# Shaping a minibinder against an Exiguobacterium cyclase/dehydrase

The target is a cyclase/dehydrase from Exiguobacterium: MRRFDVESTYDTTVDSLWDLLQDASLLTKLTKFPKVRLVGDGASVEGNEVKLFVGVGPVELPWNSAITVVGNQAFCDQGKRLPFPFKRFTHVHRVESRDGKAVMIDEVTFDSYVPNILVEYFVLRPMFQERTRAFQKTLNS

The starting design is a 65-residue minibinder with two helices: SLSKEQALAAVRFLATFAIGNYEQKLKKVEEEDDDDNDDEEEKIEKEFKFKIKILKILYKYIESQ

Computed backbone of the complex, before any changes:
Amino acid sequence: MRRFDVESTYDTTVDSLWDLLQDASLLTKLTKFPKVRLVGDGASVEGNEVKLFVGVGPVELPWNSAITVVGNQAFCDQGKRLPFPFKRFTHVHRVESRDGKAVMIDEVTFDSYVPNILVEYFVLRPMFQERTRAFQKTLNS
Amino acid sequence: SLSKEQALAAVRFLATFAIGNYEQKLKKVEEEDDDDNDDEEEKIEKEFKFKIKILKILYKYIESQ
């Protein structure tokens, strides 16, 4: 089991950042890597299961998450169906104001069938880097 | 614990992801009008080569088991 956090900063309001997070379809449209396809309802609401297919080379792999609201402007994705080599994946999204800017905090806890540090640095951190780029391009003035 | 075949498949998954990430990073650098493109491309290539070097070492290790 491995835990890490990612913080990213946006030159916009907390509410604007939060609105972008409320539907997974926005993430899939804005990010370019990996290719992600949403099936059904992408809303970040209590009890919803967000069903994604993540492109890896020539194939798509399922990534389904149960959504739990865990605070004001915070929600959790809990992996219900995960692509190999993931065993467990829990991702809390938090948004807060800091020095007049919006800050997103990603709290990730996961386990995998291979050394977790490889999955973190080869897969997860690159995915967060692309999301940060895409969200900054969309939200920063 | 994984079989040898599953472990090699995991290394191929990591390599495929690293290649895709590398290609996307280069595409974005080319799309931006920035005079610092050469320095950024060098950083992207260095990171990619390091990742691939690690994966080649792991592949050979697993294959030899």

The site on the target has a hydrophobic middle, where helical Leu118, Phe122, Val123 and Met127 join Phe33, Pro34, Val56 and Phe84. Its polar side includes Lys32, Gln129, Glu130, Arg133 and Lys137. All structures and outcomes here come from computation, not measurement. Each trial is compared with the parent sequence, meaning the best design up to that point.

## Around the target's Phe33 and Phe122

What happens when N21Y puts an aromatic ring in place of the binder's Asn21, which rests against target Phe33? The design scores below the parent sequence. Tyr21 keeps that contact, reaches target Pro126 and hydrogen-bonds to Gln129. Nearby, binder Phe17 trades target Pro34 for Phe122, while binder Phe13 and Leu14 lose Val123 and Phe122, respectively. The ring probably shifts the packing of the helix.

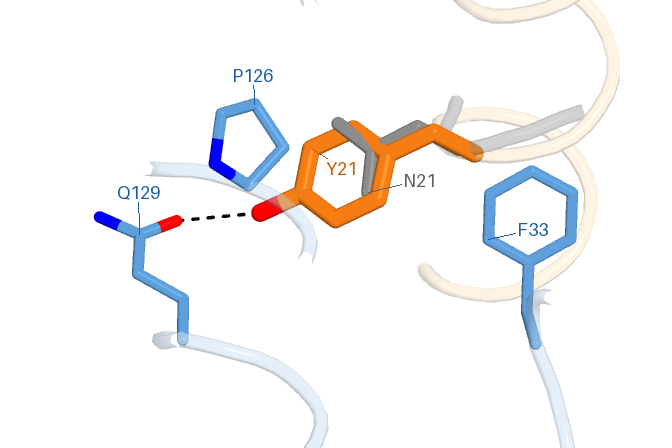
N21Y is shown with the old side chain in gray, the new one in orange, and target Phe33, Pro126 and Gln129 in blue. In every panel, a dashed line is a polar contact in that particular model; only those that persist from model to model count as bonds in the text.

The binder's Lys51, on the second helix, lies against target Phe122, so what does reversing its charge with K51E do? The swap is predicted to be severely damaging. No reliable bound arrangement emerges, leaving no new contacts to inspect. Lysine's long hydrocarbon stem and positive tip may suit an aromatic face much better than a carboxylate does.

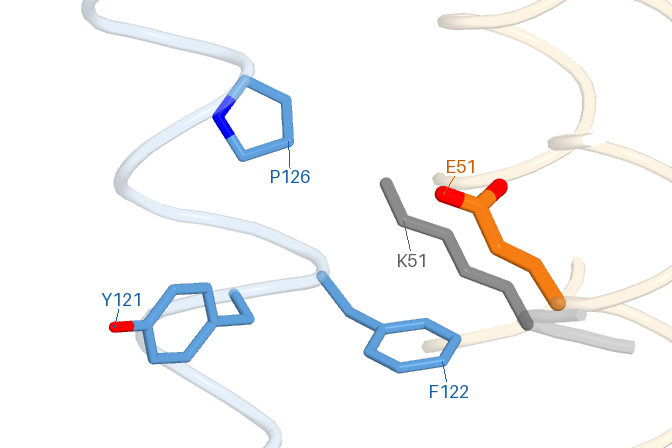
K51E is shown beside target Tyr121, Phe122 and Pro126.

How does K51Y fare, offering target Phe122 a ring in place of that same lysine? It too scores far below the parent sequence, and the binder cannot be placed with confidence. Negative charge alone therefore seems an incomplete explanation at this position: lysine's flexibility or positive charge may be what matters.

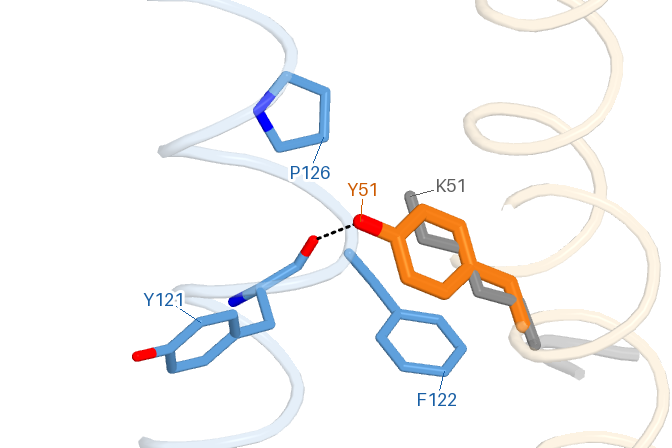
K51Y is shown near target Tyr121, Phe122 and Pro126.

What about L14M/K51W, which replaces both that lysine and the binder's Leu14, a neighbor of target Leu118 and Phe122? The pair is predicted to bind much worse, with no dependable model of the complex. Losing Lys51 could be enough, given the earlier swaps there, so the methionine's effect remains unknown.

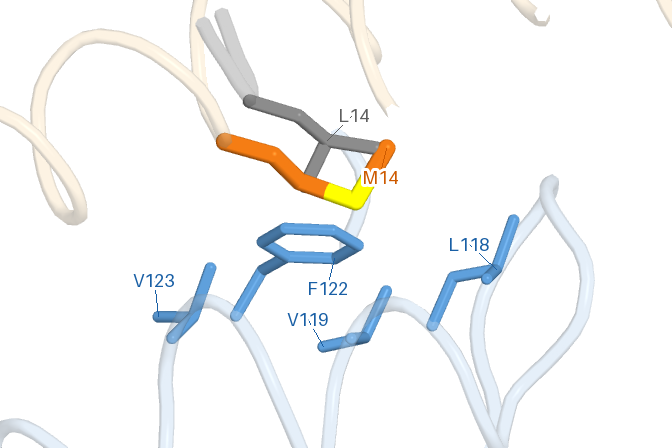
L14M is shown among target Leu118, Val119, Phe122 and Val123.

Binder Gln24 touches target Lys32 and Phe33, and binder Leu55 touches Phe122; what follows when Q24R/L55K makes both positive? The design scores far below the parent sequence, and its position on the target is uncertain. Arginine might repel Lys32, or lysine might bring a charge into hydrophobic packing, but the trial cannot separate these possibilities.

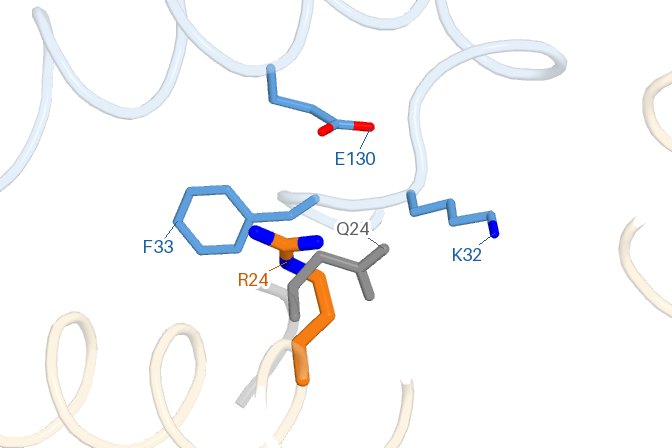
Q24R is shown with target Lys32, Phe33 and Glu130.

## From the target's Phe84 to Arg133

What does a little extra bulk do in A10V/G20A, where binder Ala10 sits against target Phe84 and binder Gly20 only grazes Phe33? It is predicted to be strongly damaging. Val10 keeps Phe84 and adds target Val114, and binder Phe17 gains Phe122. However, binder Leu2 loses Phe84 and Tyr113, and binder Phe13 loses Pro85. Valine may lift this end of the helix away, though neither swap is tested alone.

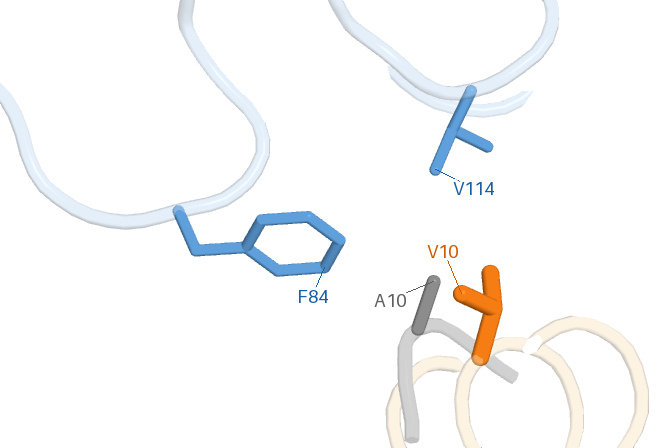
A10V is shown next to target Phe84 and Val114.

The binder's Lys28 lies against the target's Arg133, also positive, so what comes of K28N? This swap is predicted to be advantageous and enters the parent sequence. Asn28 still touches Arg133 and now hydrogen-bonds to target Glu130. Binder Glu32 gains a salt bridge to Arg133, while binder Phe13 loses Val123. The likely benefit is that a neutral hydrogen-bonding group replaces a repelling charge.

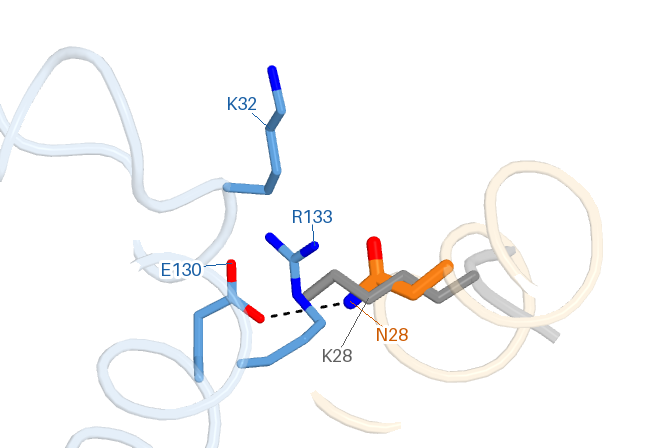
K28N is shown with target Lys32, Glu130 and Arg133.

What should we expect from F13L/N37A, given that binder Phe13 touches target Val56 and Pro85, while binder Asn37 has no lasting partner on the target? The pair scores above the parent sequence, and both swaps are carried forward. Leu13 meets Val56 and Phe84, and binder Phe17 gains Val56, although binder Leu14 loses Leu118 and Phe122. Leucine may fit more comfortably, and alanine may steady the second helix, but neither can take sole credit.

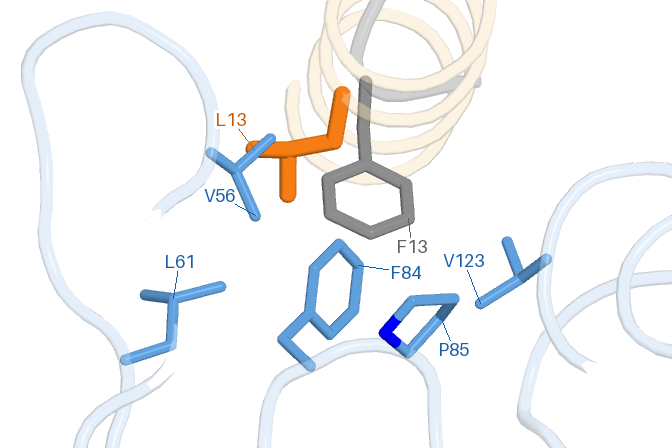
F13L is shown amid target Val56, Leu61, Phe84, Pro85 and Val123.

## The rim of the interface

Binder Lys25 hydrogen-bonds to target Gln129, and binder Leu58 brushes Leu118; how does K25R/L58R compare? It scores level with the parent sequence, which stays unchanged. Arg25 makes only a glancing contact with Gln129, while Arg58 reaches target Pro115. A loss and a gain may cancel, or both may be minor.

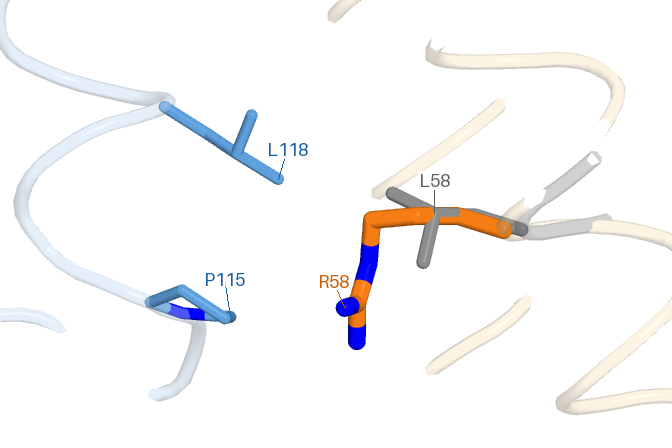
L58R is shown beside target Pro115 and Leu118.

What if E32D shortens the binder's Glu32, which now forms salt bridges with target Arg133 and Lys137? The swap is predicted to be tolerated, without a gain, and is not kept. Asp32 retains only the bridge to Lys137, suggesting that the one to Arg133 is dispensable.

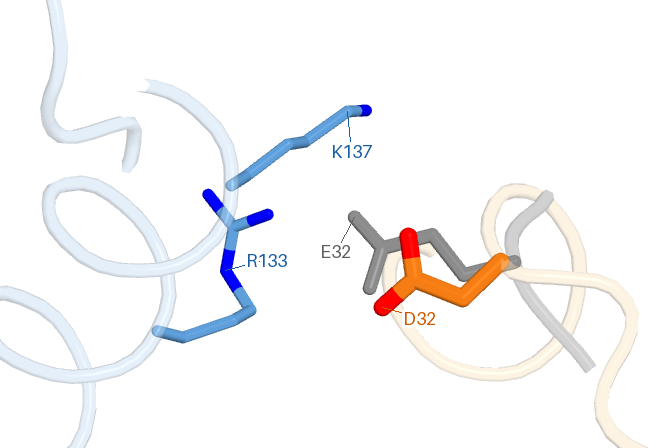
E32D is shown with target Arg133 and Lys137.

How does the binder's Asn21, still against target Phe33, respond to N21D? Predicted binding is about the same, so asparagine stays. Asp21 keeps the contact, and binder Glu31 forms a salt bridge with target Lys32. Set beside the tyrosine result, this suggests that size matters more than charge here.

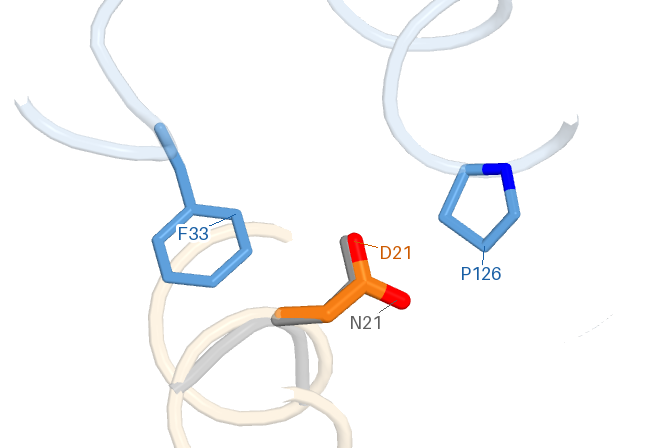
N21D is shown near target Phe33 and Pro126.

What does Q6E/T16M change, with binder Gln6 skimming target Phe84 and binder Thr16 resting on Val56? The pair scores alongside the parent sequence and is set aside. Glu6 remains marginal, Met16 exchanges Val56 for target Gly57 and Pro58, and binder Glu31 again pairs with Lys32. This edge seems to accept alternative packing without rewarding it.

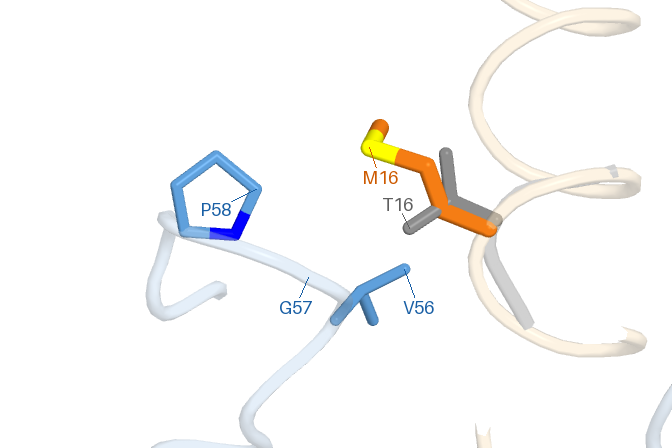
T16M is shown beside target Val56, Gly57 and Pro58.

## The hydrophobic center and its surroundings

Binder Phe17 nestles among target Phe33, Pro34, Val56, Phe122, Val123 and Met127, and binder Glu32 pairs with Arg133 and Lys137; what does F17Y/E32R do? It is predicted to be tolerated, but no better, so the parent sequence stands. Tyr17 keeps all those neighbors except Met127 and hydrogen-bonds to the backbone of Val123, while Arg32 has no stable target contact. The new bond may offset the lost salt bridges, or those bridges may contribute little.

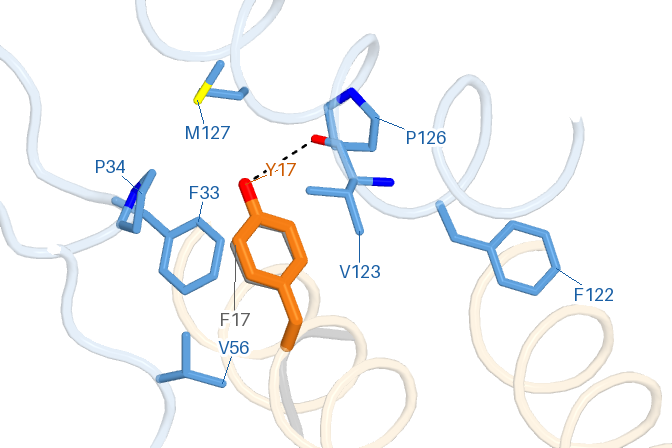
F17Y is shown among target Phe33, Pro34, Val56, Phe122, Val123, Pro126 and Met127.

Neither Ile52 nor Lys56 of the binder consistently touches the target, so what is the effect of I52M/K56L? The design scores about even with the parent sequence and is not adopted. Both new residues stay off the interface. Elsewhere, binder Leu14 regains target Phe122, Glu31 pairs with target Lys32, and Lys51 hydrogen-bonds to the backbone of target Tyr121. The contacts do not explain why these additions bring no gain.

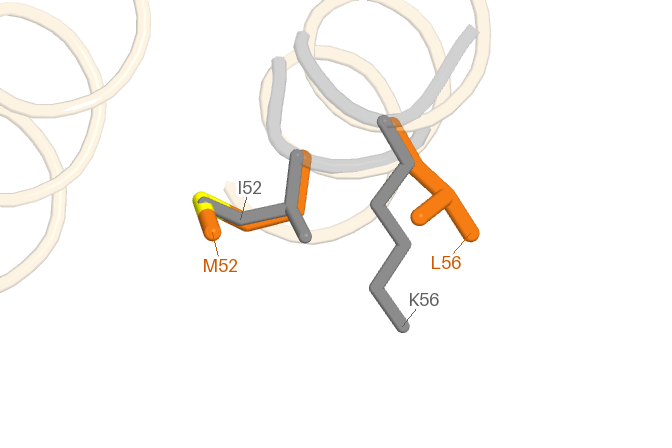
I52M/K56L is shown, with no target residue near enough to draw.

What happens when D33G replaces the binder's Asp33, a loop residue without a regular target partner? The swap is predicted to be neutral and is left behind. Gly33 also finds no partner, though binder Glu32 now leans on target Arg133. The aspartate side chain probably matters little to the interface.

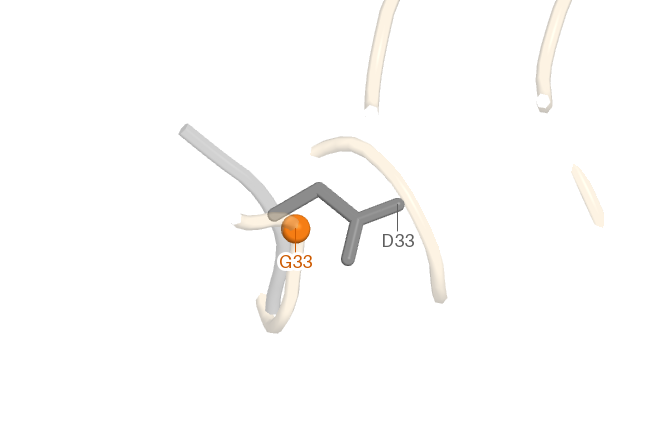
D33G is shown, with no target residue within drawing range.

The binder's Ala9 only just reaches target Phe84; how does the much larger side chain of A9F fare? It scores about the same as the parent sequence, which keeps alanine. Phe9 does settle against Phe84, but this contact may be too exposed to add much.

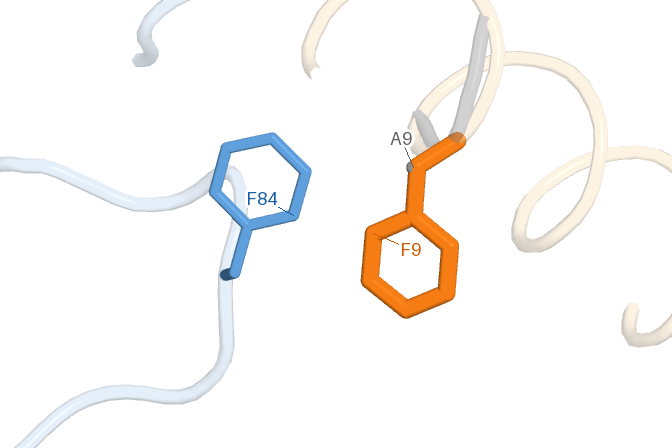
A9F is shown next to target Phe84.

What comes of F17I/G20I, replacing both the binder's Phe17 in its hydrophobic cluster and Gly20 at the fringe of target Phe33? Predicted binding hardly changes, and the pair is not kept. Ile17 touches only target Phe33 and Val123, while Ile20 covers Phe33 and Val56. Binder Leu14 regains Leu118 and Phe122, binder Lys51 hydrogen-bonds to the Tyr121 backbone, and binder Thr16 loses Val56. The isoleucines may share the ring's former job. Their acceptance also casts suspicion on A10V in the earlier pair, although the surrounding sequence differs.

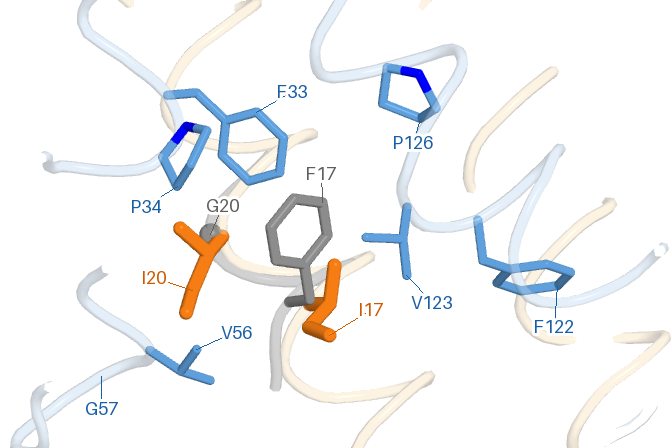
F17I/G20I is shown with target Phe33, Pro34, Val56, Gly57, Phe122, Val123 and Pro126.

## The whole interface

The best design overall carries F13L/K28N/N37A and is predicted to bind better than the start, through a confidently modelled interface: SLSKEQALAAVRLLATFAIGNYEQKLKNVEEEDDDDADDEEEKIEKEFKFKIKILKILYKYIESQ

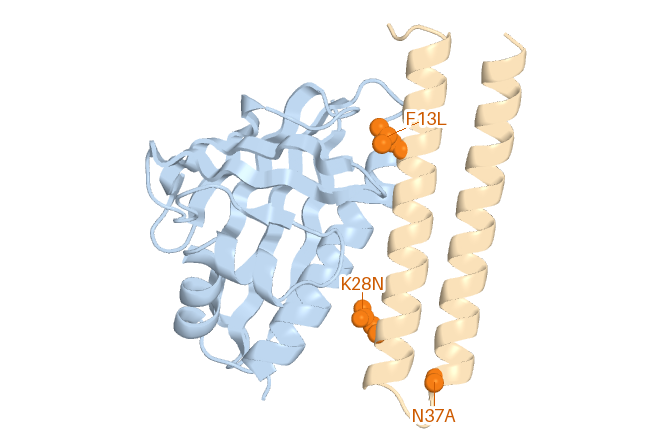
The final complex is shown with the target in pale blue, the binder in pale orange, and the side chains of F13L/K28N/N37A as orange spheres.

What, then, does this target want from a binder? The predictions favor a hydrophobic stripe along the first helix. Binder Ala10 and Leu13, helped by Leu2 in the preceding loop, cover target Phe84, while binder Phe17 fills the center between Phe33, Val56 and Phe122. That center accepts tyrosine or isoleucine in the pairs tried. On the second helix, the predictions favor keeping Lys51, Ile54 and Leu55 against target Phe122.

On the polar side, they favor a neutral hydrogen-bonding residue at binder position 28, facing target Glu130 and Arg133, and a compact one at position 21. The salt bridges from binder position 32 appear less important. They argue against acidic or aromatic replacements for Lys51 and a bulky ring at 21, and against the paired changes that put positive charges at 24 and 55 or extra bulk at 10 and 20. In these models, an added contact is no guarantee of improvement, especially when it disturbs the packing already there.